User: What is the target, and where is its site?

Model: It is an ATP synthase F1 complex delta/epsilon subunit N-terminal domain-containing protein from unclassified Candidatus Omnitrophota. The site consists mostly of strands, with some loop residues.

User: The binder is a nanobody, with each chain numbered sequentially rather than by an antibody scheme.

Target sequence: MSYQLQIITPQGKAYENQIEHAEVPAESGYFGVLSNHAPLLSSSAGGRLTLREKGGKTRVFSVGPGFFETRKNQAVLMTESFSEKN

Starting binder: QVQLQESGGGLVQAGGSLRLSCAASGTSFSTNPAGWYRQAPGKEREFVATIVYNGSTLYADSVKGRFTISRDNAKNTVYLQMNSLKPEDTAVYYCAVLKITSNSRYYWGQGTQVTVSS

Predicted complex (target, then binder):
Amino acid sequence: MSYQLQIITPQGKAYENQIEHAEVPAESGYFGVLSNHAPLLSSSAGGRLTLREKGGKTRVFSVGPGFFETRKNQAVLMTESFSEKN
Amino acid sequence: QVQLQESGGGLVQAGGSLRLSCAASGTSFSTNPAGWYRQAPGKEREFVATIVYNGSTLYADSVKGRFTISRDNAKNTVYLQMNSLKPEDTAVYYCAVLKITSNSRYYWGQGTQVTVSS
């Protein structure tokens, strides 16, 4: 089961893919996001963002603070900064 | 079509205050994140503040405690109250809205100049 994730910064769309799971940094830990249709809007802390893409590949990013929103089997992370960690 | 119109910019002495307004048509601030960005000459556009539909806000560290973003949904207008202004706040200020769809994108106003003299 997968959903679309868009990651948007002030400079534009930094990431778009179908993903199975997102682990999003919160103030005191992490919260996980699987496919769902219920609306969710949550603040996110800056830090490590871990995504499992459709097909099972795991990728890790560094993000700034922002907001994470889900609706209708899609998600948007609005963040100040975004970079991939290798 | 989405249109954003900023107003309220001007010249002010350091320590002063200004209030910016951004009126929107073709989209709603009640359902889409909105914010303010600024660009000084020779620099990249930078984030200042955002407000999301449930009223939650986020600020750049450089403006925390001095600037306040707010929204009036009945007027479809977003505001930026800028207090304790510094010369470093001199920039063109842009209103923006992130229209969330299957292909989300920002829409931008034309900008309003804020000049803070020392």

How are changes judged?

Model: All structures and binding outcomes here are computed, not measured. Each round modifies the baseline, the best design so far, and is compared with it.

User: What do Ser104His and Tyr106Arg do in the binder's CDR3?

Model: Ser104 hydrogen-bonds to target Gln6 through backbone and side chain, while Tyr106 rests against target Ile8, Thr9 and Pro10. The variant is predicted to bind much more weakly. No reliable pose emerges, perhaps because histidine crowds the strand or arginine suits the largely nonpolar patch poorly.

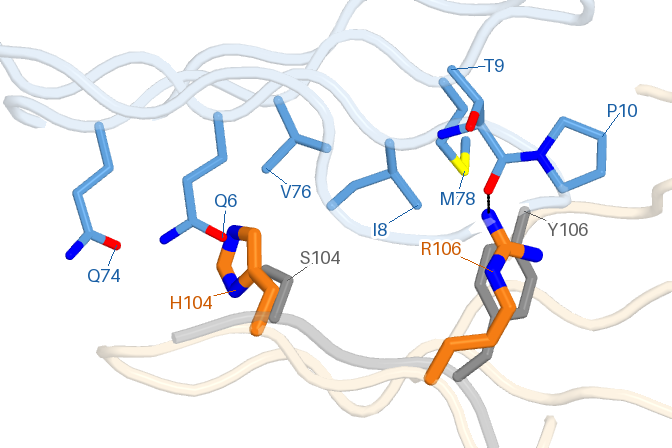
Ser104His and Tyr106Arg near Gln6, Ile8 and Pro10, with old side chains gray, new ones orange and target residues blue. The close-ups each come from a single predicted structure, whose polar contacts are dashed; the discussion ignores those that don't recur across predictions.

User: What about Leu58Arg with Thr101Ala?

Model: Leu58 in CDR2 touches target Pro65 and Phe67, and Thr101 in CDR3 makes a backbone hydrogen bond to target Gln6. The pair is computed to be favorable and becomes the baseline. Ala101 keeps that bond, while Arg58 retains leucine's contacts and adds target Gly66 and a salt bridge to Glu80. The charge pairing plausibly helps, though neither change is tested alone.

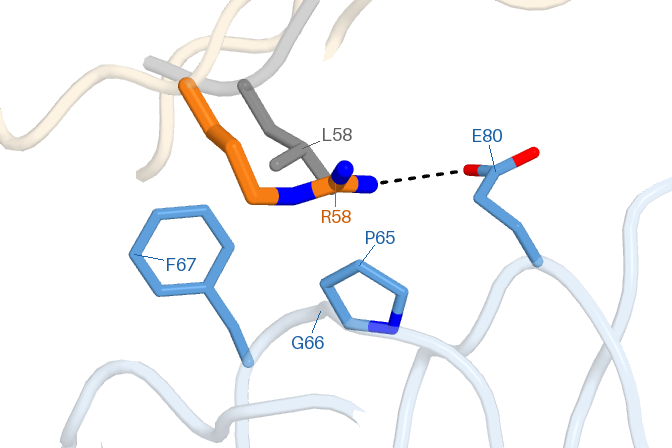
Leu58Arg beside target Pro65, Gly66, Phe67 and Glu80.

User: How do Ile100Phe and Ser104Leu fare?

Model: Ile100 grazes target Glu69 and Val76, and Ser104 bonds to target Gln6 and touches Ile8. Predicted binding is far weaker, with no dependable placement. Leucine cannot supply serine's side-chain hydrogen bond, and either larger residue may crowd CDR3.

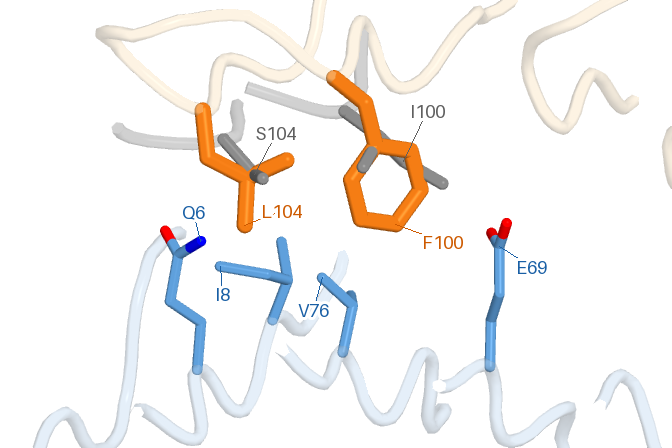
Ile100Phe and Ser104Leu, laid onto the earlier pose, near target Gln6, Ile8, Glu69 and Val76.

User: And Ser102Arg alone?

Model: Ser102 in CDR3 only brushes target Gln4, Gln6, Lys13, Glu16 and Gln74. Computed binding is essentially unchanged, so the baseline stays. Arginine is just as loosely engaged, suggesting a tolerant position, although binder Thr50 loses contact with target Met78.

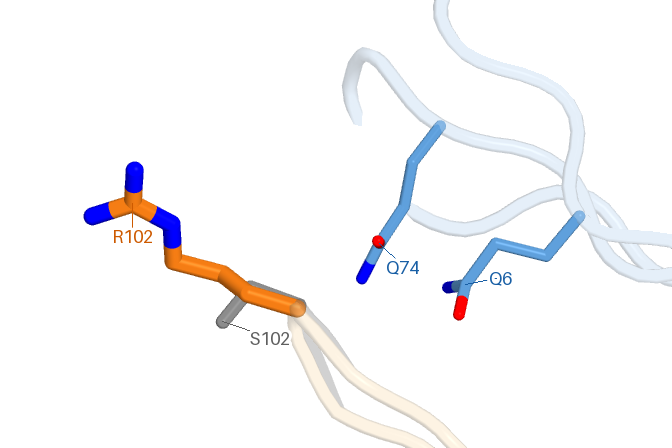
Ser102Arg near target Gln6 and Gln74.

User: What happens with Val52Gln and Arg58Leu?

Model: Val52 in CDR2 lies against target Leu41 and Phe67, and Arg58 pairs with target Glu80. This design is predicted to bind more weakly. Both positions keep their packing, but the salt bridge disappears. That loss, or a polar amide on a hydrophobic patch, could be responsible.

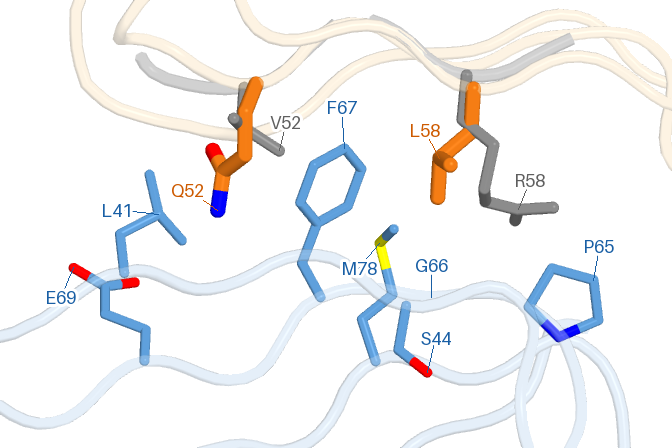
Val52Gln and Arg58Leu near target Leu41, Pro65 and Phe67.

User: Suppose Arg58Leu comes with Ser104Ala?

Model: Arg58 spans target Pro65 to Phe67 and reaches Glu80, while Ser104 bonds to target Gln6. The combination is computed to be strongly unfavorable. Leu58 touches target Ser43 and Phe67, and Ala104 keeps the backbone bond and Ile8 contact. Losing both the salt bridge and the hydroxyl's bond is a likely cause.

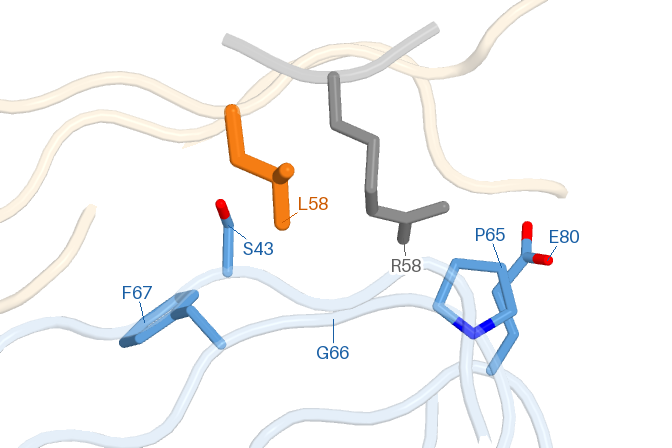
Arg58Leu near target Ser43, Phe67 and Glu80.

User: What follows from Tyr53Asp and Tyr106Thr?

Model: Tyr53 in CDR2 touches target Leu41 and hydrogen-bonds to Glu69, while Tyr106 covers target Ile8 to Pro10 and Met78. Much weaker binding is predicted, and the pose is uncertain. Aspartate may repel Glu69, and threonine probably covers too little surface.

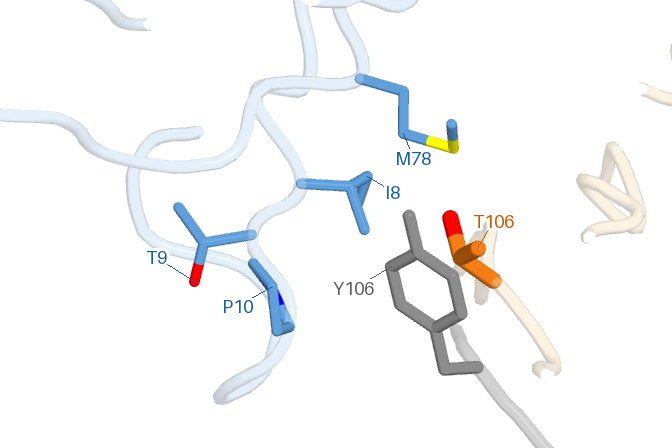
Tyr106Thr near target Ile8, Thr9, Pro10 and Met78.

User: And Tyr53Phe with Leu98Ala?

Model: Tyr53 bonds to target Glu69, and Leu98 in CDR3 sits against target Ile8 and Met78. These changes are computed to be highly unfavorable. No convincing complex forms, possibly because they remove both a hydrogen-bonding hydroxyl and hydrophobic bulk.

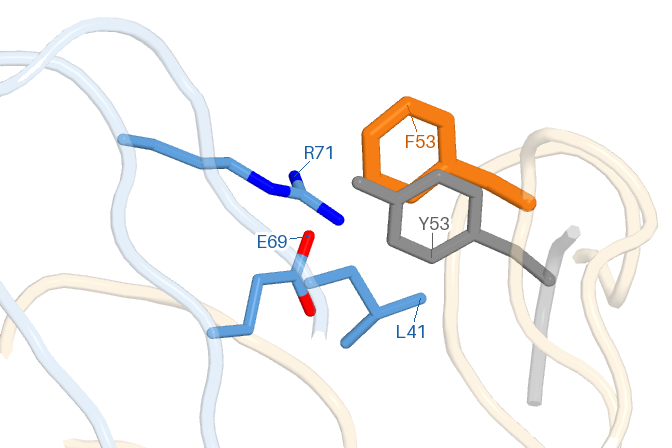
Tyr53Phe near target Leu41, Glu69 and Arg71.

User: What does Ser102Asn do?

Model: Ser102 skims polar target residues, including Gln6 and Gln74. Predicted binding stays about level, and the change is not kept. Asparagine makes the same glancing contacts, again suggesting tolerance. Elsewhere, binder Thr50 slips off target Met78, and binder Arg58 off target Gly66.

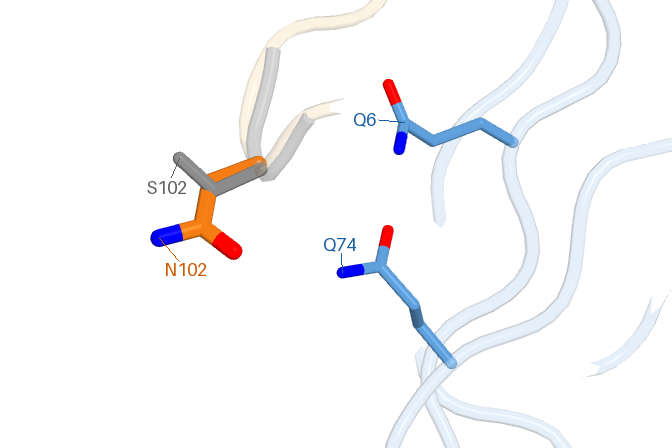
Ser102Asn beside target Gln6 and Gln74.

User: How about Arg58Thr?

Model: Arg58 lies along target Pro65, Gly66 and Phe67 and pairs with Glu80. With threonine, the nanobody is predicted to bind far more weakly. Only the Phe67 contact survives. This single change isolates position 58, where arginine's reach and charge probably both matter.

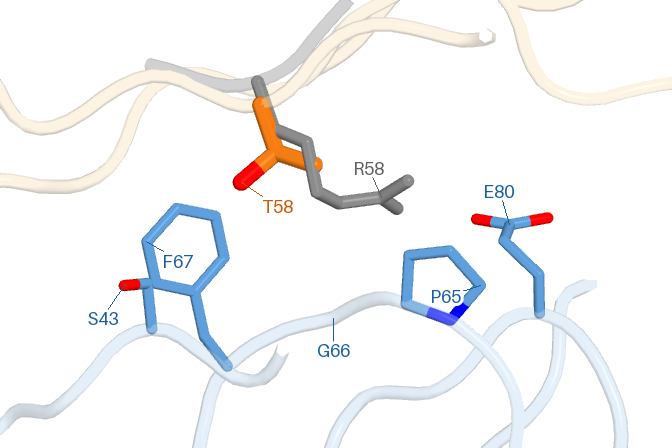
Arg58Thr near target Pro65, Gly66, Phe67 and Glu80.

User: What of Ile100Glu and Ser102Asp?

Model: Both original residues make only faint contacts, Ile100 near target Glu69 and Ser102 near a group including target Glu16. The pair is computed to be very unfavorable, leaving no trustworthy pose. Repulsion from those glutamates is one possible explanation.

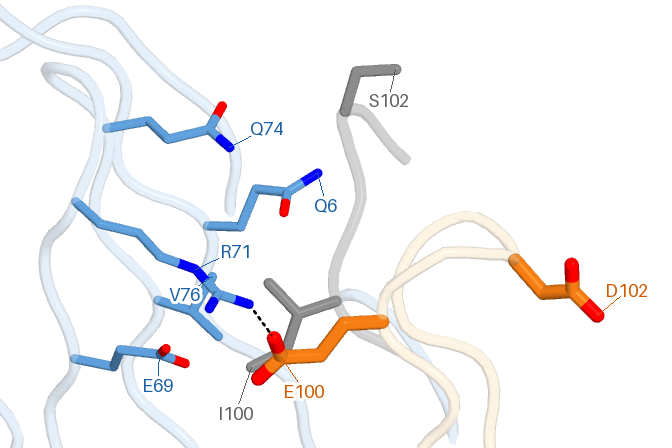
Ile100Glu and Ser102Asp near target Gln6, Glu69 and Val76.

User: How do Pro33Leu and Tyr106Trp compare?

Model: Pro33 in CDR1 touches target Met78, as does Tyr106 alongside its Ile8 to Pro10 patch. Modelled binding is about the same, so the baseline stands. Leu33 meets target Phe67, while Trp106 bonds to the backbone of target Thr9 and touches Pro10 and Met78. Other CDR3 contacts appear as CDR2 loses some packing, so the effects may cancel.

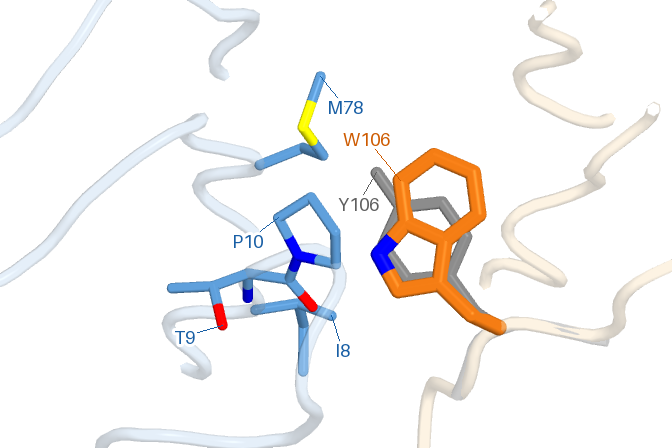
Tyr106Trp near target Ile8, Thr9, Pro10 and Met78.

User: And Pro33Ala?

Model: Pro33 leans on target Met78. The alanine variant is predicted to bind more tightly and becomes the baseline. Ala33 hardly reaches Met78 and binder Thr50 leaves it, but binder Ile100 now meets it, and Ser102 gains a backbone bond to target Gln6. Alanine may help indirectly by letting CDR3 settle.

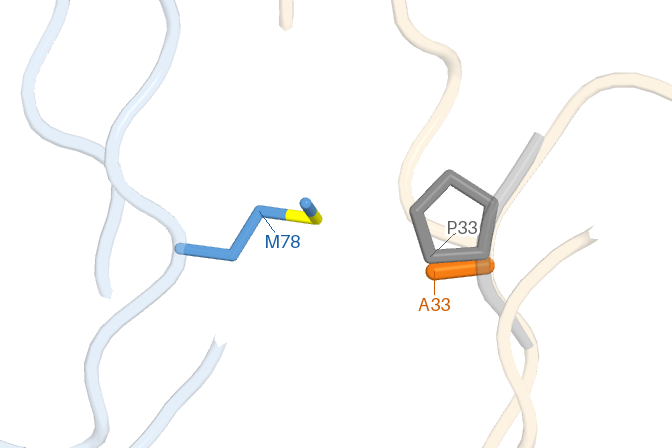
Pro33Ala beside target Met78.

User: What do Thr50Val and Tyr106Phe give?

Model: Thr50 in CDR2 touches target Phe67, and Tyr106 covers target Ile8 to Pro10. Binding is predicted to weaken sharply. Val50 shifts to target Met78, Phe106 touches Ile8 and Met78, and the binder's framework Tyr37 loses its hydrogen bond to target Glu80. Either missing hydroxyl might help position the interface.

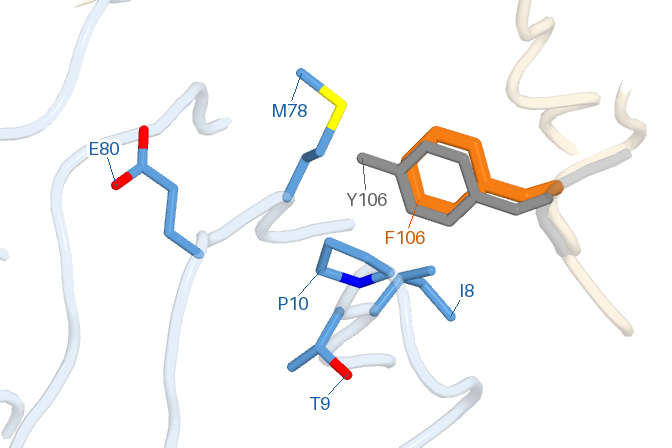
Tyr106Phe near target Ile8, Pro10, Met78 and Glu80.

User: What about Arg58Leu with Asn103Gly?

Model: Arg58 pairs with target Glu80, and Asn103 in CDR3 hydrogen-bonds to target Lys13. This round is computed to be strongly unfavorable. Leu58 still packs, but both polar links vanish, as do the bonds from binder Tyr37 to Glu80 and binder Ala101 to target Gln6. Glycine may also loosen the loop.

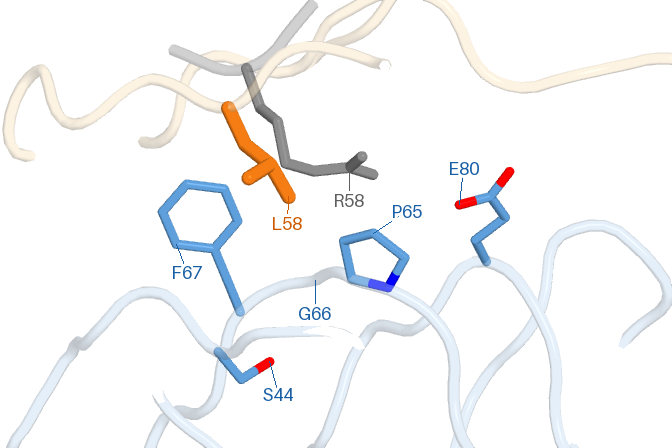
Arg58Leu near target Pro65, Gly66, Phe67 and Glu80.

User: And Leu98Met with Tyr106Ser?

Model: Leu98 contacts target Ile8 and Met78, next to Tyr106 on Ile8 to Pro10. The variant is predicted to bind much more weakly and cannot be placed reliably. Serine probably uncovers the patch, while methionine's share is unclear.

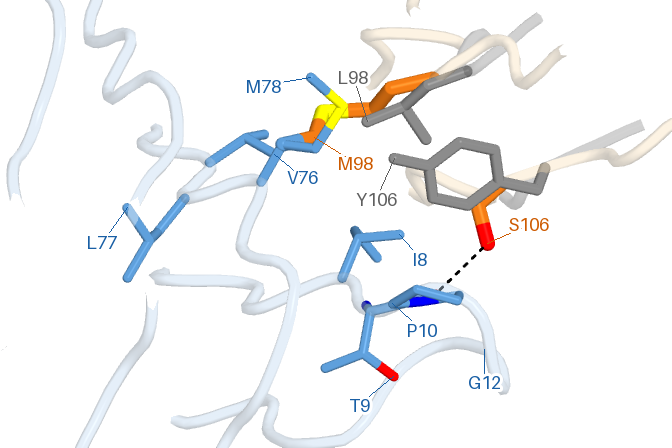
Leu98Met and Tyr106Ser near target Ile8, Pro10 and Met78.

User: How do Thr57Tyr and Ser102Arg fare?

Model: Thr57 in CDR2 grazes target Phe67, and Ser102 has a backbone bond to target Gln6. Tighter binding is predicted, and both changes join the baseline. The contacts stay the same, so they do not explain the gain. Ser102Arg was neutral on an earlier baseline, which is not enough to credit Tyr57.

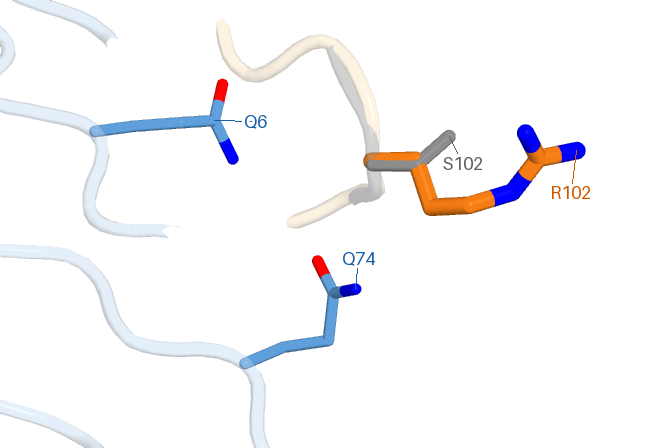
Ser102Arg beside target Gln6 and Gln74.

User: What happens with Tyr53Gln and Asn103Thr?

Model: Tyr53 rests on target Leu41 and Glu69, bonding to the latter, while Asn103 bonds to target Lys13. The pair is computed to be highly unfavorable. Gln53 keeps Leu41 and the hydrogen bond but no longer packs against Glu69, Thr103 loses the Lys13 bond, and binder Ile100 leaves target Met78. Any of these losses could contribute.

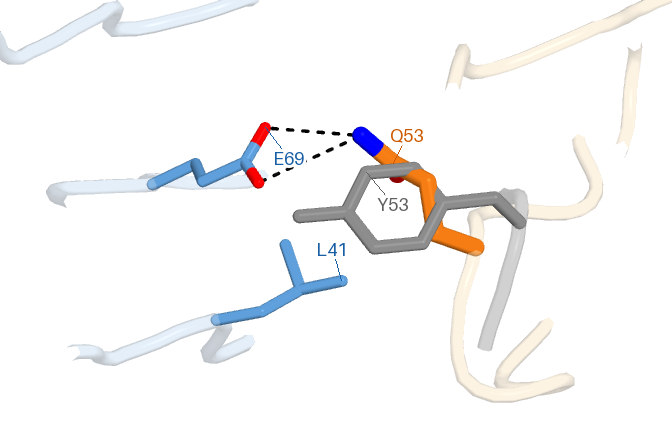
Tyr53Gln near target Leu41 and Glu69.

User: And Val52Arg with Ala101Thr?

Model: Val52 touches target Leu41 and Phe67, and Ala101 has a backbone bond to target Gln6. This design is predicted to bind far more weakly. Those contacts persist, and Arg52 even adds a salt bridge to target Glu69, but binder Ser56 and Ile100 lose their packing. Arginine's bulk may disturb the fit more than its charge helps.

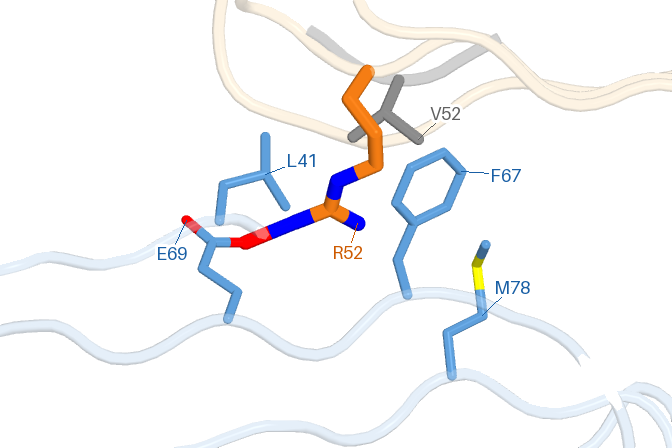
Val52Arg near target Leu41, Phe67 and Glu69.

User: Which design is best overall?

Model: It carries Pro33Ala, Thr57Tyr, Leu58Arg, Thr101Ala and Ser102Arg. It is predicted to bind much more tightly than the start, with a confidently modelled interface.

Final binder: QVQLQESGGGLVQAGGSLRLSCAASGTSFSTNAAGWYRQAPGKEREFVATIVYNGSYRYADSVKGRFTISRDNAKNTVYLQMNSLKPEDTAVYYCAVLKIARNSRYYWGQGTQVTVSS

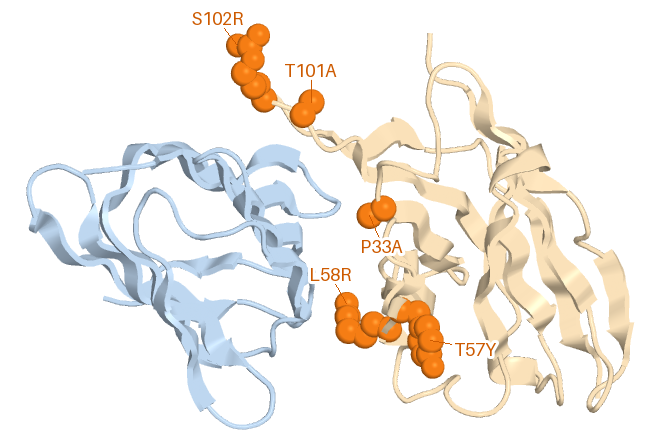
The final complex, with target pale blue, binder pale orange and side chains that differ from the start as orange spheres.

User: What does this target want from a binder?

Model: The predictions favor hydrophobic packing bordered by specific polar links. Binder Val52 covers target Leu41 and Phe67, Leu98 covers target Ile8 and Met78, and position 106 suits an aromatic that can hydrogen-bond near target Pro10, tyrosine or possibly tryptophan.

Around these, they favor long, positive Arg58 for target Glu80, Tyr53 for target Glu69, Asn103 for target Lys13, and small, polar Ser104 for target Gln6, supported by CDR3 backbone bonds. Alanine is preferred to proline at binder position 33, while 102 accepts serine, asparagine or arginine.

They argue against replacing Arg58, shrinking 98 or 106, enlarging 104, putting larger polar residues at 52, or placing acids near the target's glutamates. Most of these cautions come from paired changes, so the clearest single-position preferences are Arg58 and Ala33.